# Fitting a nanobody to a polyketide cyclase family protein

The target is a protein, or possibly one domain of a protein, annotated as polyketide cyclase / dehydrase and lipid transport.

Target sequence: MIAQRIHPPRSDDAKTSDNRLAVETTVAYLALPAPTLVARPDAVHVIVADSDDLGRWLYHLGGEVHRGPHTDDAALWTLRTETPVRGDGSKVAVRVHATVVDGDAVLVDVRRAVANV

The binder, a 121-residue nanobody, starts as: QVQLVESGGGLVQAGGSLRLSCTASGYDSTLIFAAWYRQAPGKERELVAAIFALGSTDYADSVKGRFTISRDNTKNTVSLQMDSLKPEDTAVYYCNANVMNDGTPRASRFWGQGTQVTVSS

In silico complex, binder last:
Amino acid sequence: MIAQRIHPPRSDDAKTSDNRLAVETTVAYLALPAPTLVARPDAVHVIVADSDDLGRWLYHLGGEVHRGPHTDDAALWTLRTETPVRGDGSKVAVRVHATVVDGDAVLVDVRRAVANV
Amino acid sequence: QVQLVESGGGLVQAGGSLRLSCTASGYDSTLIFAAWYRQAPGKERELVAAIFALGSTDYADSVKGRFTISRDNTKNTVSLQMDSLKPEDTAVYYCNANVMNDGTPRASRFWGQGTQVTVSS
């Protein structure tokens, strides 16, 4: 039985640098809010000021938004998205984080209110 | 489950105005953003305007100064006032809402059925 050799991946420093550049290019091209950017080998994390900033990332790039557990009338929202497809077919994973305070911009159920009259 | 109902499209002469409305119905949800997109025949759907939960807005360059997005939280309505219309604005306009659902840890995206806007020269 012949053991299969696995080629080592690019170094973590090289992946991190490539990922940072890809996300910085995306931020510049789309004029996205990115006040804090932490690049890692597996993803780039962006910390934004509020839900409007997170929403700007969502509306430009799509993705999935998750709400974490509540702590003191707020929750951490995380958008899981990615850079646009580059010329070589690759994408970089992006995680956009915002602390969102309870009660902002709640939609009211008009149908429920009418039904209860 | 949020449902979006659009109205206000139609035929208008160049230089005229239309007001599109999009009304949400369903459960209490926290808005992330609401937006209008448009799609002309043979083109990809493009963003026109967005309004975010805390009230900030964004506009496509081609409509800045002519279109105004607004919302009325008491009616769950997002409107697009379109002034100084041009034949290039002819498209199907779609309302889009992105919300964090009450009681679940995941956001949802909803689309309206689309409303035709036709601008004659």

The site comprises the target's helix from S51 to H60, its strand residues V65 to R67 and W77, and its loop from D104 to D109. Both chains are numbered sequentially, with no antibody numbering scheme.

Every structure and outcome here is computed, and no affinity has been measured. Each round edits the template, meaning the best design so far, and is compared with it.

## CDR1 and CDR2 against the helix

Round 1. Binder F52, in CDR2, lies against target D52, G55, R56 and Y59. What does the larger ring of F52W do?

Result: It is expected to hurt badly. Tryptophan touches the same residues, but binder D28 and S56 each lose a hydrogen bond. The extra bulk may disturb the fit around it.

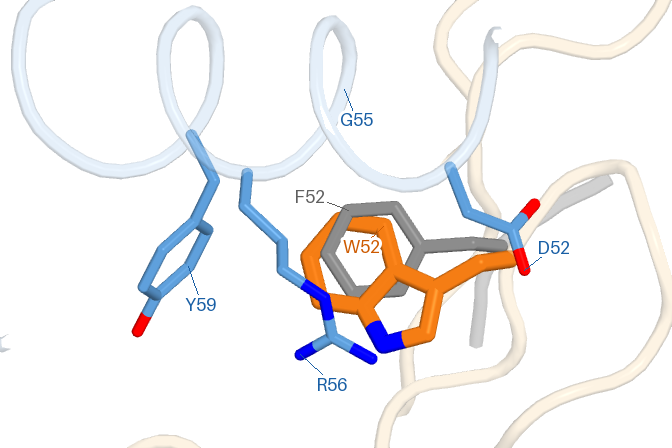
F52W beside target D52, G55, R56 and Y59, with the old side chain gray, the new one orange and the target blue. These views use one predicted model apiece and draw its polar contacts as dashes; only those that persist from model to model count as bonds in the text.

Round 2. What if F52Q puts a flexible amide on that same patch?

Result: This too is expected to hurt greatly, and no reliable binding pose emerges. Target G55 has no side chain, so it probably leaves a shallow surface that a flat ring covers better.

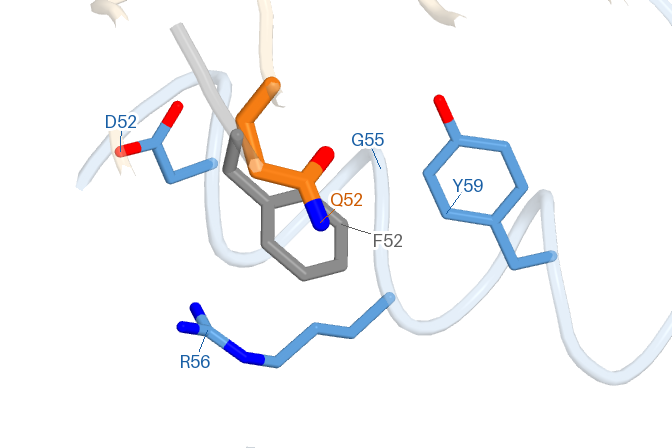
F52Q with target D52, G55, R56 and Y59.

Round 3. Binder I32, in CDR1, nestles against target L58, V65 and W77. What follows from I32G?

Result: The edit is expected to hurt. Glycine only grazes target V106, the pose shifts, and binder D28, S29 and T30 lose contacts. Isoleucine likely anchors CDR1 in this hydrophobic patch.

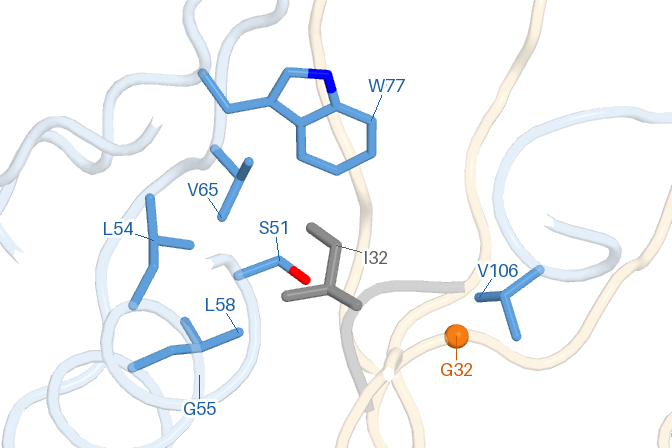
I32G among target residues including L58, V65, W77 and V106.

Round 4. In CDR1, binder Y27 brushes target L107, and binder F33 rests on target G55, L58 and Y59. With F52 also facing the helix, how do Y27L, F33N and F52K fare together?

Result: They are expected to hurt severely, leaving no trustworthy pose. Losing both rings from the helix is a plausible cause, though no edit is isolated.

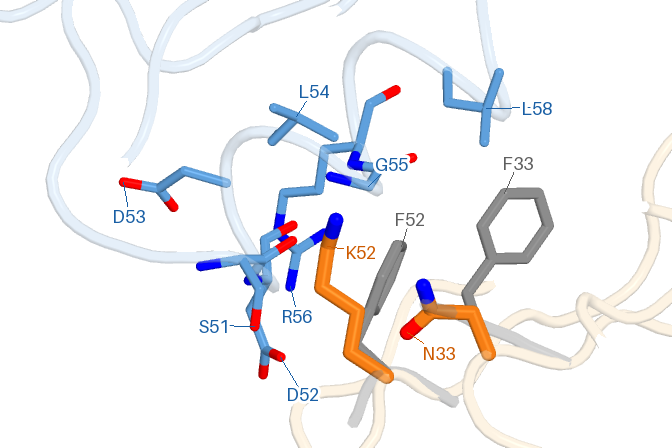
F33N and F52K laid onto the template's pose, near target D52, G55, R56 and L58.

Round 5. How does F52T, a short branched side chain, compare with the ring on the helix?

Result: It is expected to hurt badly, again without a dependable pose. Threonine is probably too small to span the patch.

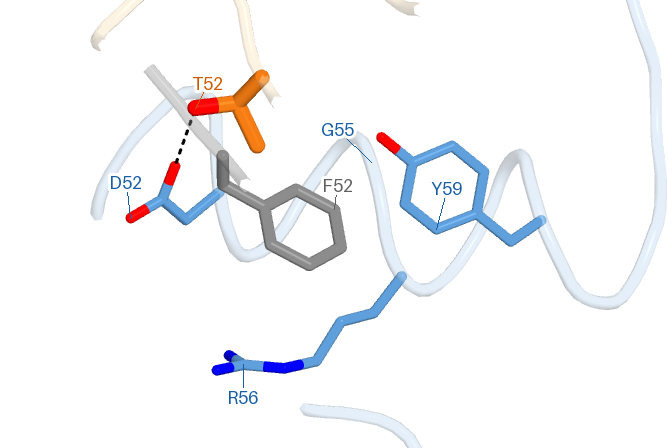
F52T with target D52, G55, R56 and Y59.

## The base of CDR3

Round 6. Binder N98 touches target L58. What does the nonpolar edit N98I bring?

Result: Little change is expected. Isoleucine still meets target L58, and new packing elsewhere may offset hydrogen bonds lost by binder D28, S29 and N76.

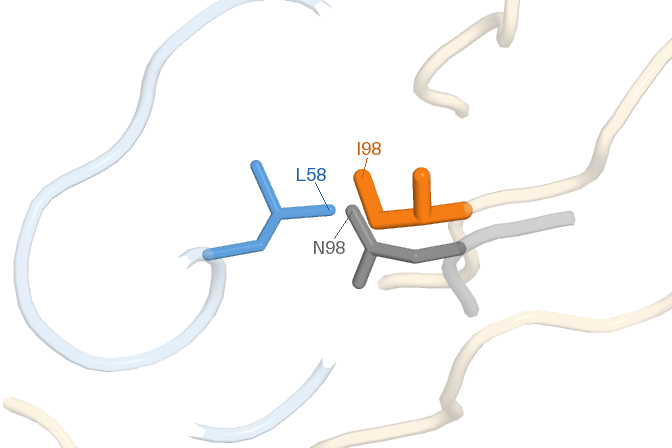
N98I beside target L58.

Round 7. Binder V99 just reaches target L107. What happens with V99A?

Result: The edit is expected neither to help nor to hurt. Alanine makes no lasting contact, and the same hydrogen bonds disappear as in round 6, suggesting that they contribute little. The starting design remains the template.

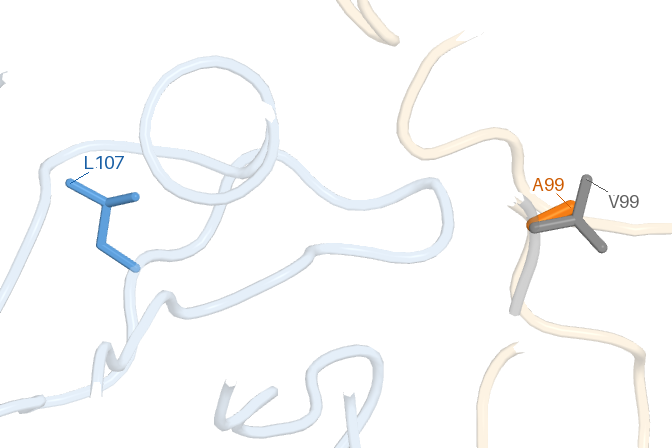
V99A near target L107.

## Along the helix and its neighbors

Round 8. Binder D58, in CDR2, forms a salt bridge with target R56, and both hydrogen-bonds to and leans on target Y59. What is the effect of D58A?

Result: Essentially none is expected, although alanine retains only a faint contact with target R56. Water competes for exposed charges, which may make this bridge worth little.

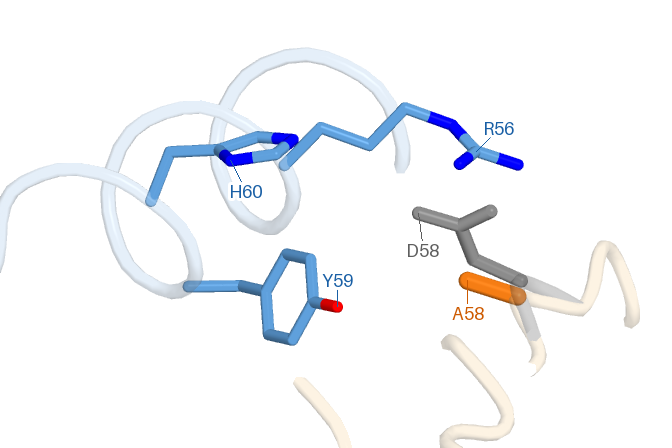
D58A with target R56, Y59 and H60.

Round 9. The backbone of binder T57, in CDR2, hydrogen-bonds to target R56. How does T57I fare?

Result: It is expected to help, and it enters the template. Isoleucine hardly touches target R56, but binder Y37 now meets target Y59, and the backbones of binder G55 and D102 bond to target D52 and R67, respectively. The benefit may be indirect, through how the loop sits.

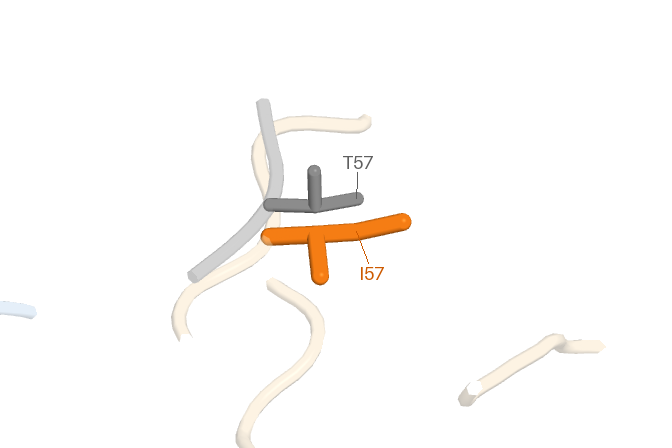
T57I, with no target residue close enough to be drawn.

Round 10. Binder F33 covers target G55, L58 and Y59. What does F33W do there?

Result: The edit is expected to hurt a great deal. Tryptophan loses target L58, as does binder N98, and binder Y37 leaves target Y59. The larger ring probably seats poorly, and a new salt bridge from binder R106 to target E64 does not compensate.

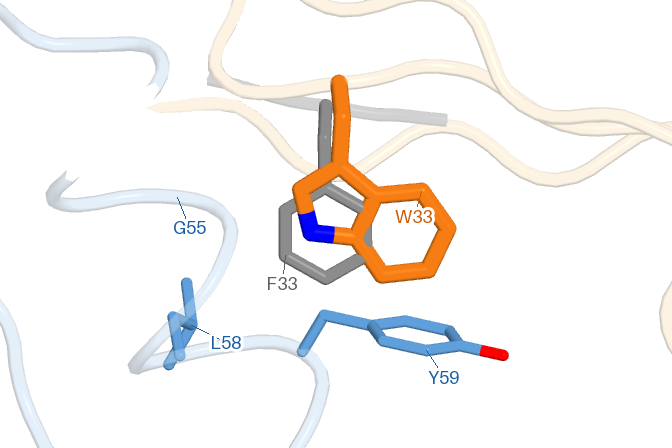
F33W with target G55, L58 and Y59.

Round 11. F52I replaces the ring over target G55 and Y59 with a branched hydrocarbon. How does that compare?

Result: It is expected to hurt heavily, and the pose becomes uncertain. Hydrophobicity alone seems insufficient without the flat shape.

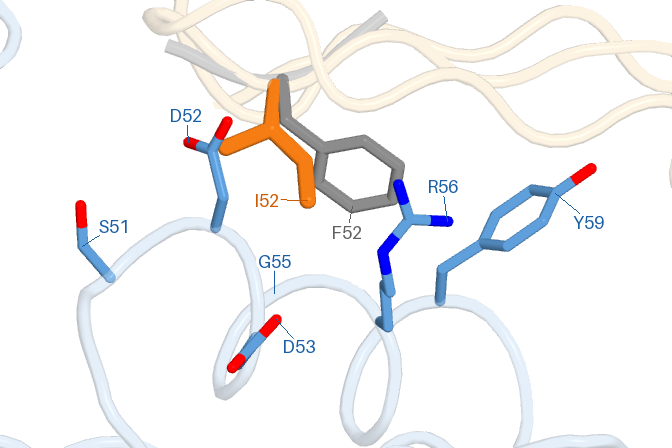
F52I laid onto the template's pose, near target D52, G55, R56 and Y59.

Round 12. Binder L54, in CDR2, touches target D50, D52 and D104. In CDR3, binder N98 meets target L58 and binder R106 meets target H66. What do L54F, N98D and R106Q do together?

Result: The combination is expected to hurt. Phenylalanine reaches target S51, W77, V100, D104 and A105, aspartate stays on target L58, and glutamine makes no stable contact. The pose shifts and binder A53, S56 and N101 lose hydrogen bonds, which may outweigh the new packing. No single edit can be blamed.

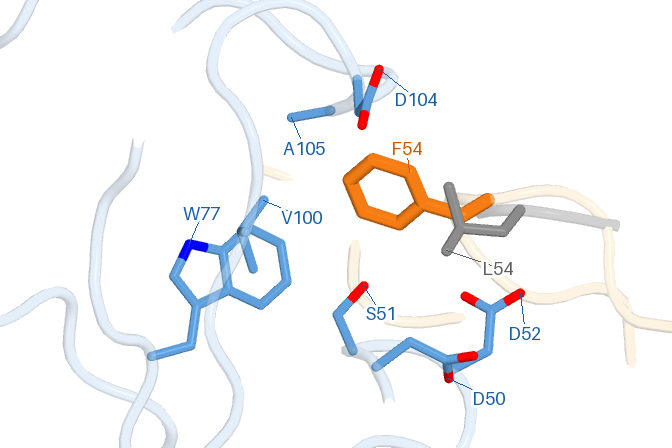
L54F among target residues including S51, D52, W77, D104 and A105.

Round 13. Binder Y27 now rests on target L107, binder F52 covers the helix, and binder I57 skims target R56. What comes of Y27L, F52W and I57Q?

Result: They are expected to hurt sharply, with no credible pose. Given round 1, F52W could be enough to explain this, while the other edits' effects stay unknown.

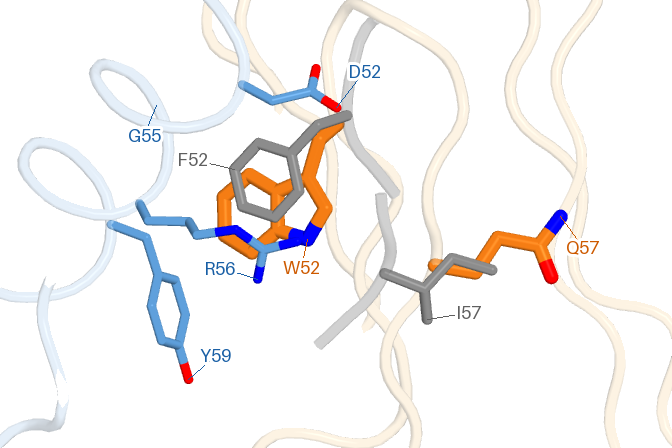
F52W and I57Q with target D52, G55, R56 and Y59.

Round 14. Binder S56, in CDR2, hydrogen-bonds to target D52 and R56. What happens with S56Y?

Result: This is expected to help, so the template now carries T57I and S56Y. Tyrosine keeps the backbone bond to target D52 and lies against both residues. That broader contact may be the reason, and the gain comes despite losing the binder D58 salt bridge.

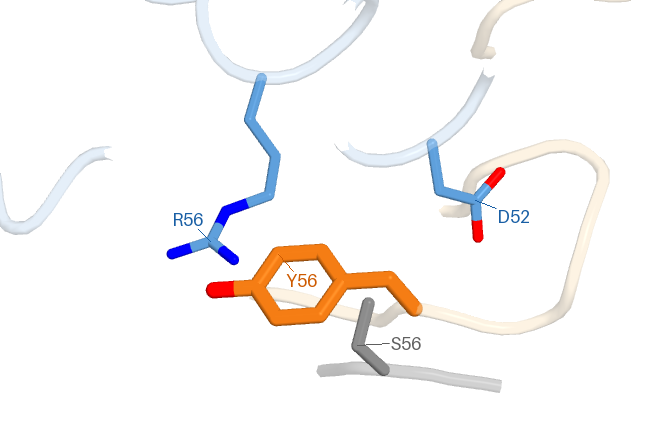
S56Y beside target D52 and R56.

Round 15. Binder A34, in CDR1, has no regular target contact. Binder L54 touches target D50 and D52, and binder Y56 lies on target D52 and R56. How do A34I, L54H and Y56S fare?

Result: Together they are expected to help, giving a template with A34I, L54H and T57I, and serine restored at 56. Histidine hydrogen-bonds to target D52 and D104, serine bonds to target D52, and I34 stays out of contact. Binder A35 and Y37 gain contact with target Y59. A polar ring plausibly suits the acidic pair better than leucine, but the credit cannot be divided.

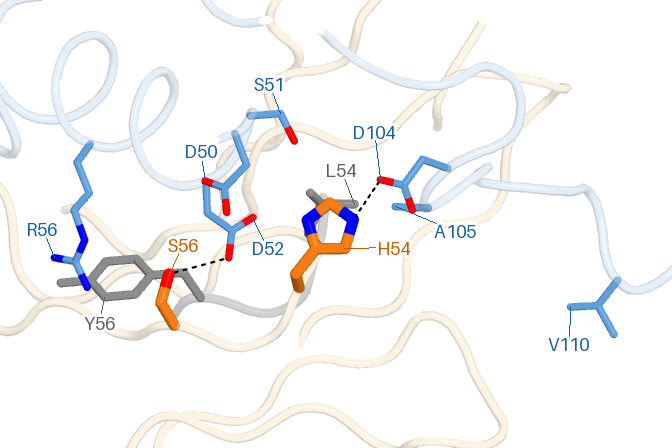
L54H and Y56S near target residues including D50, D52, R56 and D104.

## The edges of the site

Round 16. Binder D102, in CDR3, bonds through its backbone to target R67. What does removing its charge with D102N do?

Result: No real difference is expected. The bond persists, as fits a contact that does not use the side chain.

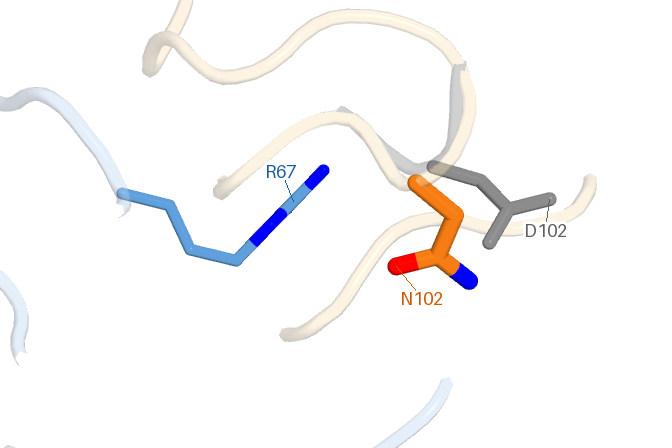
D102N beside target R67.

Round 17. Binder D28, in CDR1, now only brushes target V106 and L107. What about D28N?

Result: The expected effect is negligible. Asparagine makes the same light contacts, so charge seems unimportant here. Neither this edit nor D102N is kept.

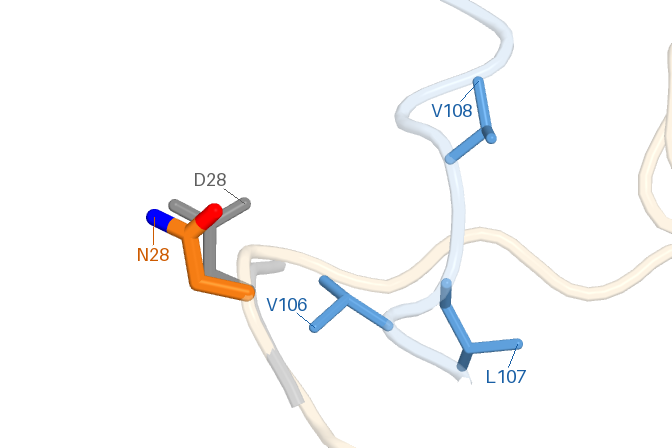
D28N near target V106, L107 and V108.

## The face of the helix

Round 18. Binder F52 still covers target D52, G55, R56 and Y59. How does F52W behave in the current template?

Result: Once more it is expected to hurt badly. Tryptophan adds a hydrogen bond to the backbone of target D52, but binder F33 loses target G55, and binder A35 and Y37 lose target Y59. Its bulk likely pushes these neighbors off the helix.

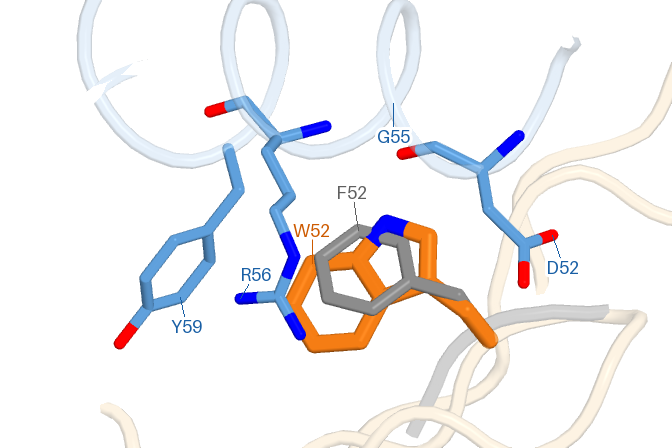
F52W with target D52, G55, R56 and Y59.

Round 19. What does F52Y, which adds a hydroxyl to the ring on that patch, do?

Result: It is expected to hurt, though less than tryptophan. The ring keeps its partners, while binder I57 loses a backbone bond to target R56 that this template had regained, and binder D58 loses a bond to target H60. Even a hydroxyl may crowd the fit.

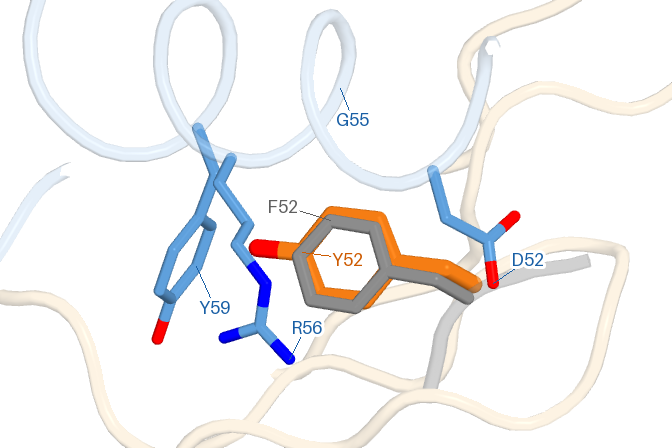
F52Y with target D52, G55, R56 and Y59.

## What this target wants from a binder

The best design comes from round 15 and carries A34I, L54H and T57I. It is predicted to bind far better than the start, with a confidently modelled interface.

Final sequence: QVQLVESGGGLVQAGGSLRLSCTASGYDSTLIFIAWYRQAPGKERELVAAIFAHGSIDYADSVKGRFTISRDNTKNTVSLQMDSLKPEDTAVYYCNANVMNDGTPRASRFWGQGTQVTVSS

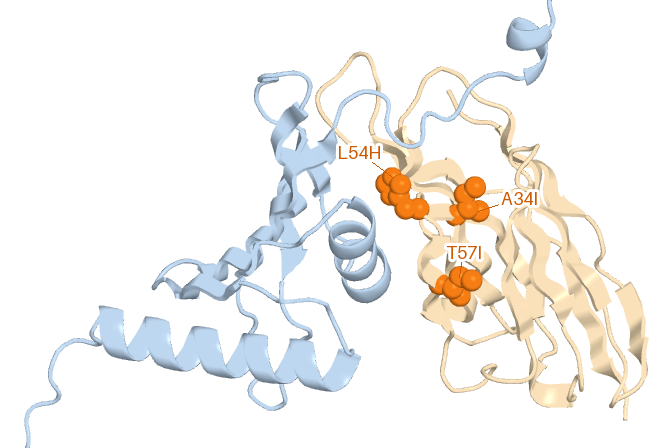
The whole final complex, with the target pale blue, the binder pale orange and side chains that differ from the start as orange spheres.

The predictions favor phenylalanine at binder positions 33 and 52, covering the target's helix around G55 and Y59, and a hydrophobic side chain such as isoleucine at binder position 32 against target L58 and W77. Position 52 looks especially strict, since no replacement tried matches phenylalanine.

Near target D52 and D104, they favor hydrogen-bonding side chains, binder H54 and S56, as a set with I34. Tyrosine at binder position 56 also helps in an earlier template, and isoleucine is preferred to threonine at 57. Backbone bonds from CDR3 to target V65 and R67 complete the modelled interface, though their importance is not tested directly.

The single edits at binder positions 28, 58, 98, 99 and 102 make little predicted difference. What the predictions discourage is tryptophan at 33 or 52, tyrosine or a nonaromatic residue at 52, and stripping the side chain from 32.